Substitutions in a minibinder against a Chitinophagaceae LEA-2 domain protein

A phenylalanine on a leucine-rich helix marks the binding site on the target, a late embryogenesis abundant protein with an LEA-2 subgroup domain, from unclassified Chitinophagaceae. Hydrophobic strands and loops complete the surface, which faces an 88-residue helical binder. Every structure and binding outcome here is computed, and nothing was measured.

Target sequence: MKARLFYLICLLVSVIHLHSCRSFKEPDFMRVDNIQLYKLGMKESTLSLNLYYFNPNNSKLKLKEVKGNAWLEGNFLGSFSMDTLIHIPAKDSFYLPVKLKVNMSKLLKNSFAALLGNEVILKVKGIAKVGKSFVYINYNINYEGKQNIAALLK

Starting binder: DPSSSSFRSSVSKELEKIAKKSGNKLILELADAVKNNDDDKIKEVDKKLDKEYDENSKKKGDDDFSEGERDFLEFLLKLLISFLFSSN

Predicted structure:
């Protein structure tokens, strides 16, 4: 199971289970694009990107805010945020406009051994505000797992 | 992993371009280590590059980079994005 994007999807799953959702399926990651670098710094670099997903479920949701931090092998990697209201349509695609702040010194310290296919422990902690109808619920993002990036430069 | 050697070859080629443009021998060492699948050498060079870039940022400021340094760091961010948002 590919788990790095798992936490945002888990929050969606939890909301949908309110009424006997026996067939709920995780949104399918499609691609990342529109990567824009706004600032390059050794202590902090900032960039934005769009994450594209397909929602295979009959349920629609709103996503109001996502924020959190990530660690690679226990070293702070950076933070992510999204505070644009996103409508997640049933049986359709959607995208998440995400901002990243990355500590380049910490990234460089461990980067090529980790990023070139060694197993590493990725930890992610954060909060997402998910809505159904007029109610928003805060969901805690808390992920820790091994990742391998046998990465596919396409 | 059918693209492992192809992926590493591609990374090594990009690192060689960056090394030639910047004149940075450590980046060239990294490119060679990647090409040869020498993970111990990759870890060694990673640490040396981190030290070099941290020291340079203290002297010049956090956001003052030569073109070679900028190219290298942008490539590193590209690898991070690939890592965080795996494509199938």
């Amino acid at each position: 199971m590919k788990a790095r994007l798992f936490y945002l999807i888990c929050l969606l799953v939890s909301v949908i289970h309110l009424h006997s959702c026996r067939s709920f399926k995780e949104p399918d990651f499609m691609r990342v694009d529109n990567i824009q670098l706004y600032k390059l710094g050794m202590k902090e670099s900032t960039l934005s990107l769009n994450l594209y997903y397909f929602n295979p479920n009959n349920s629609k949701l709103k996503l109001k805010e996502v924020k959190g931090n990530a660690w690679l092998e226990g070293n702070f990697l950076g933070s992510f945020s999204m505070d644009t209201l996103i409508h997640i349509p049933a049986k359709d695609s959607f995208y998440l406009p995400v901002k990243l702040k990355v500590n380049m010194s910490k990234l460089l310290k461990n980067s090529f051994a980790a990023l070139l296919g060694n197993e590493v422990i990725l930890k992610v902690k954060g909060i997402a505000k998910v809505g159904k109808s007029f109610v928003y619920i805060n969901y805690n993002i808390n992920y820790e797992g091994k990742q391998n990036i046998a990465a596919l430069l396409k | 992993d059918p693209s492992s050697s192809s992926f590493r070859s591609s990374v090594s080629k990009e690192l060689e371009k960056i090394a030639k443009k910047s004149g940075n021998k450590l980046i060239l060492e990294l490119a060679d280590a990647v090409k040869n699948n020498d993970d111990d050498k990759i870890k060694e060079v990673d640490k040396k590059l981190d030290k070099e870039y941290d020291e340079n940022s203290k002297k010049k400021g956090d956001d003052d980079f030569s073109e070679g340094e900028r190219d290298f760091l942008e490539f590193l961010l590209k690898l991070l994005i690939s890592f965080l948002f795996s494509s199938n």

Substitutions are always in the binder. Each round is compared with the current lead, initially the starting binder, and is carried forward only if it ranks better.

Round 1. V34F enlarges a helix 2 valine resting on target L116. D62L replaces a loop aspartate that hydrogen-bonds to the backbone of target M42 and K43. The variant ranks far worse, and no reliable complex emerges. Leucine cannot form side-chain hydrogen bonds and phenylalanine may crowd its neighbours, so either could be responsible.

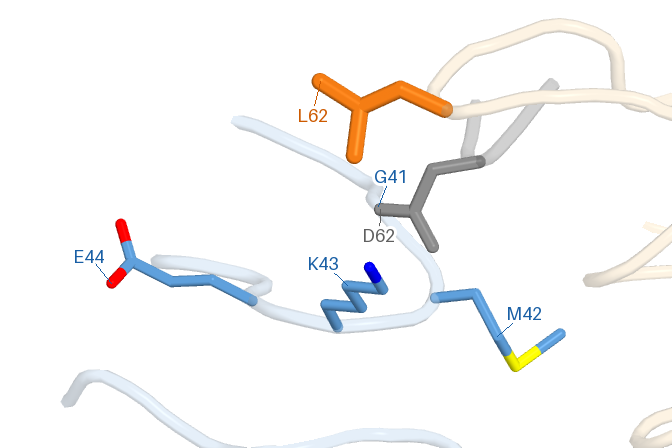
D62L near target G41, M42 and K43, with the old side chain gray, the new one orange and target residues blue. These views use one predicted model apiece and draw its polar contacts as dashes; the text goes by what most predictions agree on, which may be fewer bonds.

Round 2. D50G removes a hydrogen bond to target S105, while F83W enlarges a ring lying against target L72, L115 and V120. The pair is expected to reduce affinity. W83 additionally reaches target L122 and I149, but G50 only grazes the target. Glycine may also loosen helix 3.

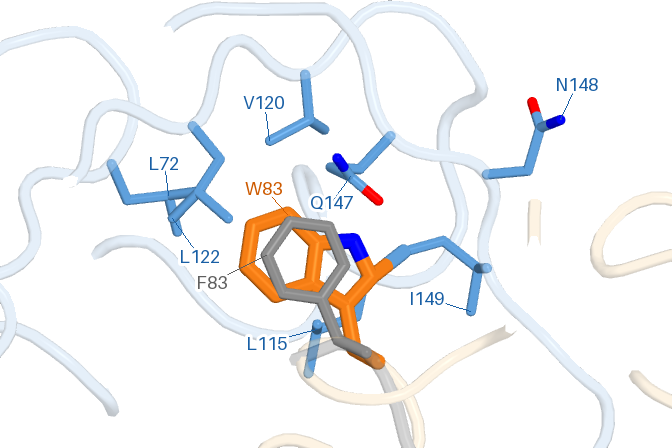
F83W among target L72, L115, V120, L122 and I149.

Round 3. L84W and N88V alter C-terminal residues that brush target R4, L5 and L122, and target L152 and K154, respectively. The result is a poorer predicted binder. W84 meets target A70, V88 finds no lasting partner, and a distant hydrogen bond from binder D54 to target S105 disappears. These contacts offer no clear explanation.

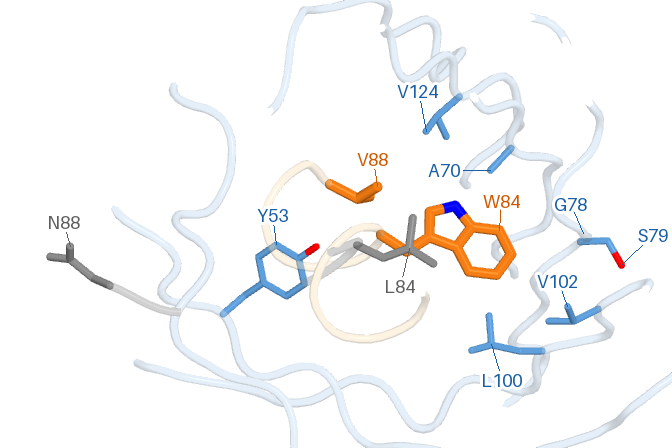
L84W and N88V, with target A70, V102 and V124.

Round 4. L30Y changes a helix 2 leucine against target F112, and F83Y adds a hydroxyl to the ring beside target L72 and V120. By the model, binding becomes far less likely, with no dependable pose. Burying hydroxyls in nonpolar surroundings may be costly.

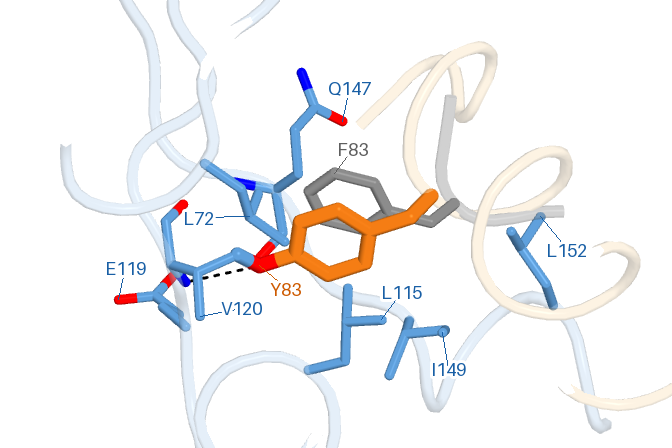
F83Y near target L72, L115 and V120.

Round 5. L80I reshapes a leucine touching target L77, V102 and L107, and F83E puts an acid in place of the ring on target L72, L115 and V120. The variant ranks worse. I80 retains only target L107, and E83 touches only target I149. Helix 4 plausibly suffers from both thinner packing and a charge in hydrophobic surroundings.

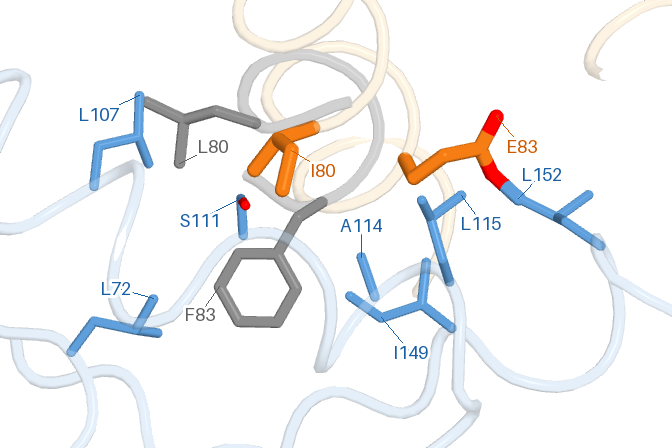
F83E and L80I near target L72, L107, L115 and I149.

Round 6. F7L shrinks a helix 1 residue on target L116, and D39Q neutralizes an aspartate that skims target N118. Together they are expected to enhance affinity, and the variant becomes the current lead. L7 keeps target L116 and adds L153, while Q39 lightly touches target A113, L116 and G117. A flexible leucine and one less charge may both suit this nonpolar edge.

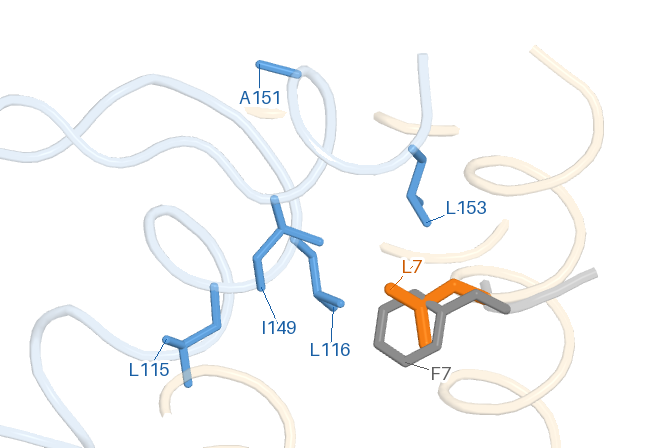
F7L beside target L116, I149 and L153.

Round 7. Y53F and S57A each remove a hydroxyl from helix 3, where both residues contact target M42 and Y53 also meets target L108. The ranking is essentially unchanged, so the current lead stands. Those contacts all persist, suggesting that the hydroxyls contribute little.

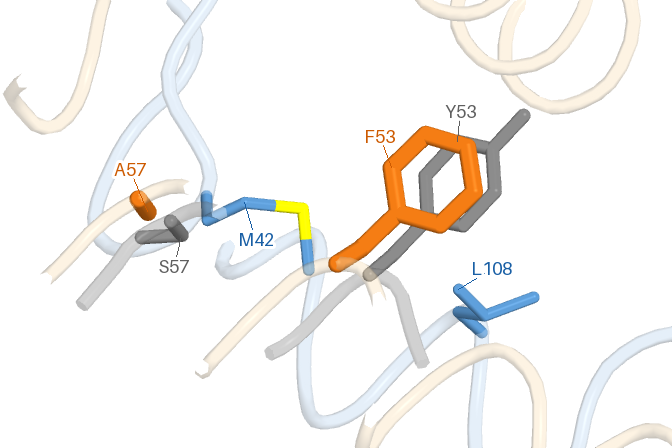
Y53F and S57A with target M42 and L108.

Round 8. F72L removes a ring that contacts target L108 and F112, and L77M replaces a leucine on target V102 and M104. Predicted binding is far poorer, and the model settles on no trustworthy pose. Both residues stay hydrophobic, so shape probably matters along helix 4.

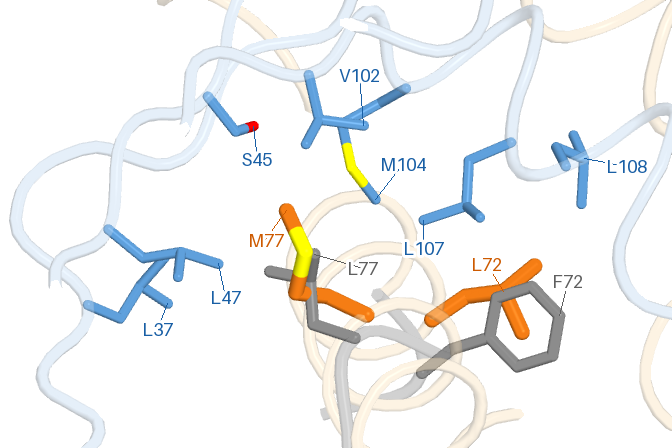
L77M and F72L near target V102, M104 and L108.

Round 9. F75E exchanges a ring against target F112 for an acid, and L80I again alters the leucine on target V102 and L107. This is predicted to destabilize the complex greatly. The binder shifts, E75 has no stable target contact, and I80 trades target V102 for S111. Loss of nonpolar packing at both positions is a likely cause.

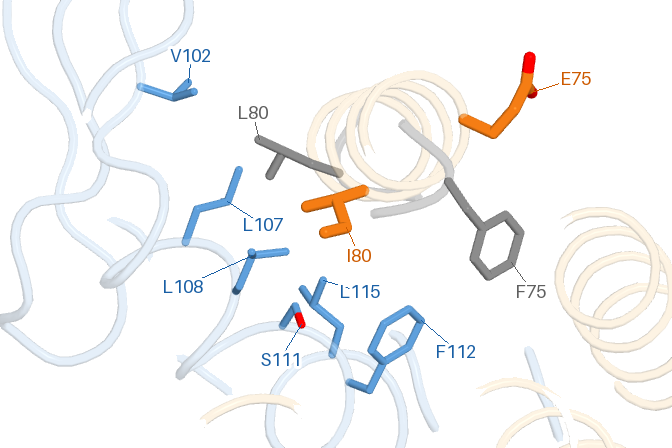
L80I and F75E with target V102, L107, S111 and F112.

Round 10. D46S shortens an aspartate that hydrogen-bonds to the backbone of target F112 and A113. L84F enlarges a leucine in slight contact with target L5. The variant is a better predicted binder and takes over as the current lead. S46 gives up those hydrogen bonds and rests on target L108, while F84 reaches target A70, L77 and L122. Phenylalanine may fit this strand surface better than the bulkier tryptophan of round 3, though removing a charge could also help.

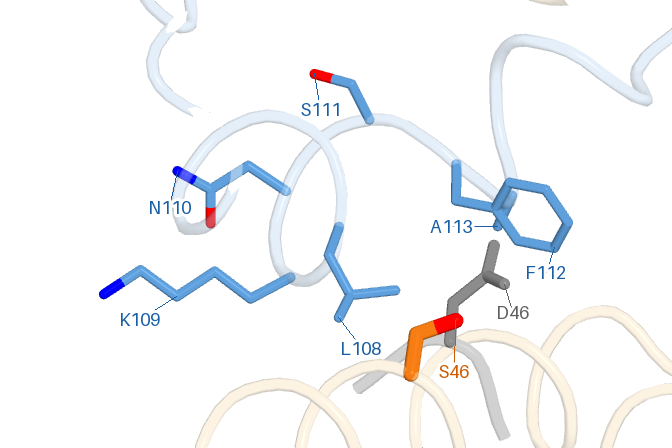
D46S beside target L108, F112 and A113.

Round 11. D50Y replaces the hydrogen-bond partner of target S105, and L80F enlarges the leucine touching target L77, V102, L107 and L115. The pair ranks far worse. Y50 stays against target S105, L108 and K109 without the hydrogen bond, and F80 loses target V102 and L115. Extra bulk apparently cannot replace a polar anchor or a close fit.

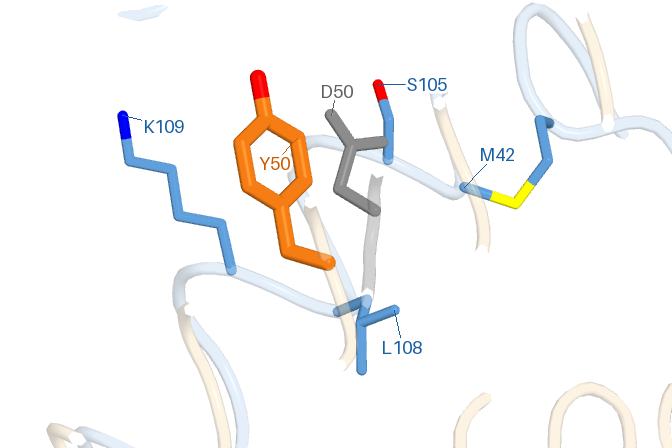
D50Y near target S105, L108 and K109.

Round 12. V34L lengthens the valine on target L116, and R70D reverses the charge of an arginine lying along target L40. A large reduction in affinity is expected. L34 adds target F112 and D70 keeps target L40, but binder F65 loses target L40 and binder L79 loses target F112. The new side chains may unsettle neighbouring packing, although the contacts hardly explain so large a drop.

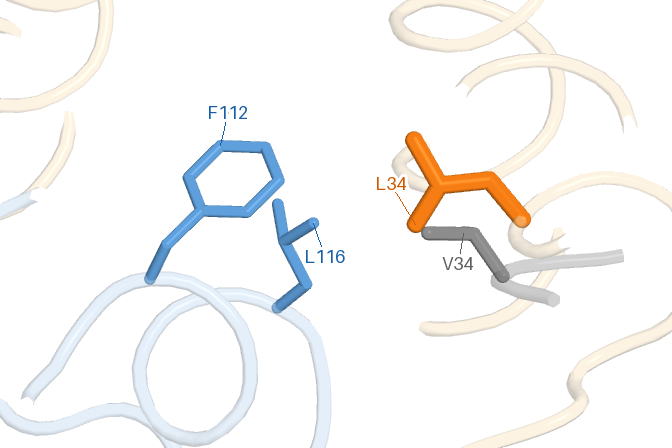
V34L with target F112 and L116.

Round 13. Q39L replaces a glutamine that grazes target A113 and L116, and F72L again removes the ring on target L108. The variant is far less likely to bind, by the model, and has no credible pose. The parallel with round 8 points to F72L, although it is not tested alone in either round.

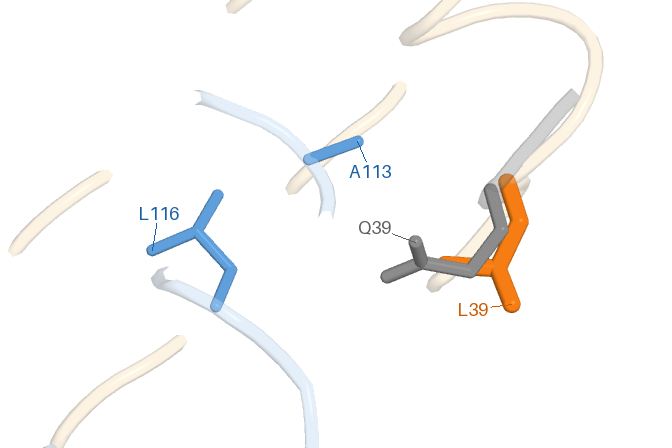
Q39L near target A113 and L116, with the variant laid onto the earlier design's pose.

Round 14. L30F enlarges the leucine against target F112, and L80Q makes the contact with target L77, V102, L107 and L115 polar. Together they are predicted to destabilize the complex severely. The binder moves, F30 adds target L115, and Q80 keeps only target L107. An amide probably suits this oily patch poorly, and the ring may crowd helix 2.

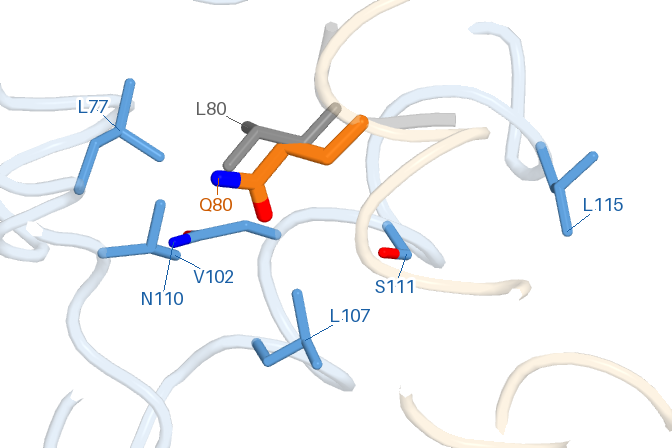
L80Q among target L77, V102, L107 and L115.

Round 15. V34Y and S86H introduce rings at positions touching target L116 and L152, respectively. The variant ranks worse. Both keep their partners, but binder V11 loses target L116. As with the earlier enlargements at position 34, crowding is a possible reason.

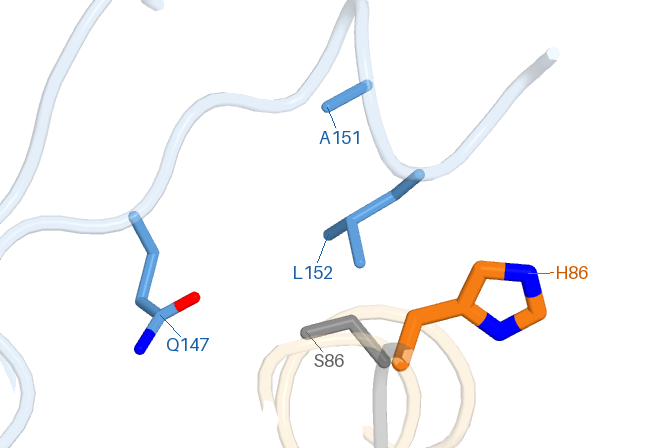
S86H near target Q147, A151 and L152.

Round 16. I42T places a smaller, more polar residue against target F112 and A113, and S57A revisits the serine on target M42. The pair is predicted to stabilize the complex and is carried into the current lead. T42 keeps both contacts and adds target L116, while A57 only skims target M42. Threonine may allow a closer approach, and alanine favors a helix. S57A was part of a neutral pair in round 7, which hints at I42T without isolating it.

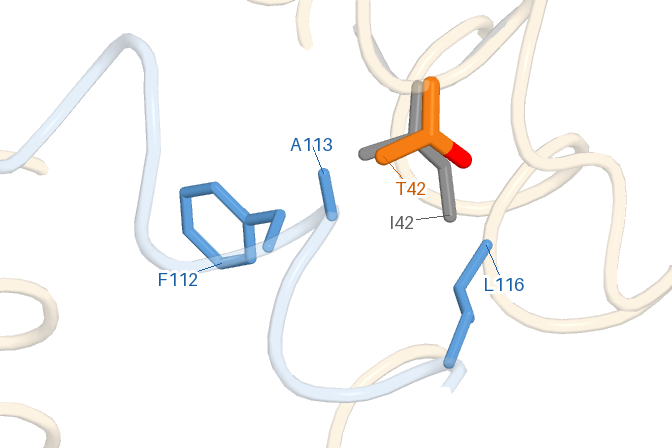
I42T against target F112, A113 and L116.

Round 17. L15F and F75W enlarge two residues that contact target F112. Affinity is expected to fall. F15 keeps that contact, W75 does not, and binder L79 and F83 lose target L115 and V120, respectively. The space around target F112 may be too tight for larger rings.

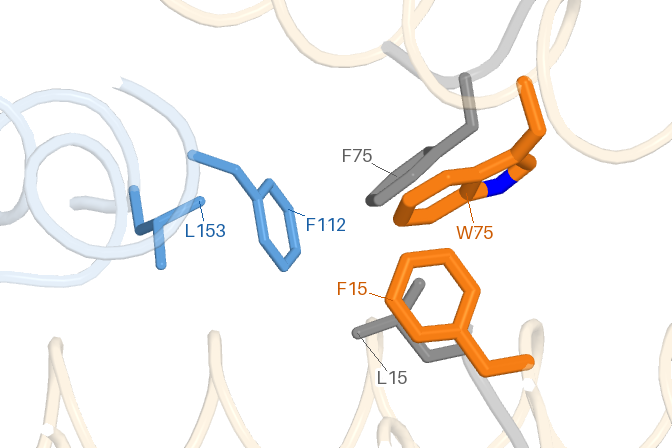
L15F and F75W with target F112 and L153.

Round 18. L76Y replaces a leucine lying across target M104, L107, L108 and F112, and L79I reshapes one on target F112 and L115. The result is a far poorer predicted binder. Y76 adds target L115 and a hydrogen bond to the backbone of target L107. However, I79 loses target L115, and binder F83 loses target L72 and V120, suggesting that helix 4 sits less snugly.

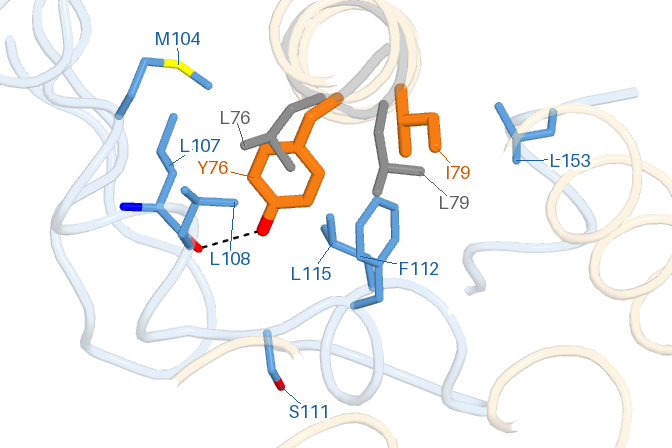
L76Y and L79I with target L107, L108, F112 and L115.

The best design is that of round 16, carrying F7L, D39Q, I42T, D46S, S57A and L84F. It ranks far better than the starting binder, and its predicted interface is confident.

Final binder: DPSSSSLRSSVSKELEKIAKKSGNKLILELADAVKNNDQDKTKEVSKKLDKEYDENAKKKGDDDFSEGERDFLEFLLKLLISFFFSSN

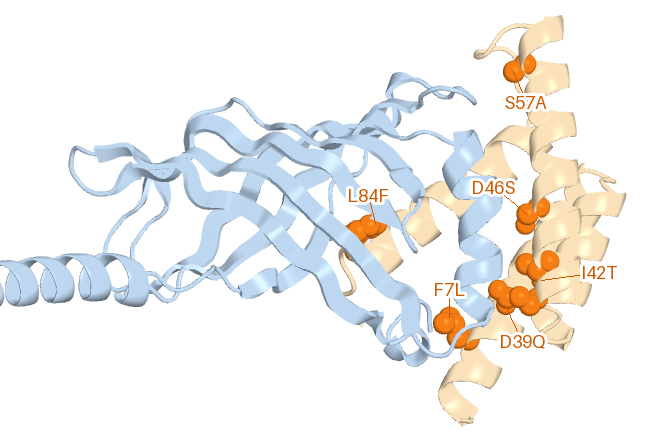
The final complex, with the target pale blue, the binder pale orange and side chains that differ from the start shown as orange spheres.

The predictions favor a closely fitted hydrophobic helix 4, although paired substitutions leave individual contributions uncertain. Binder F72, F75, L76 and L79 surround target F112, and L77 and L80 cover target V102. Leucine appears best at position 80, since every replacement loses that contact. Phenylalanine is favored at 83, against target L72, L115 and V120, and at 84, against target A70, L77 and L122.

Around this core, the model prefers moderate aliphatic residues at binder positions 7, 15, 30 and 34, and neutral polar ones at 39, 42 and 46. It also favors keeping binder D50 for its hydrogen bond to target S105. The changes to avoid are charged or polar groups on the buried face of helix 4, loss of the ring at position 72, and extra bulk around target F112 and L116.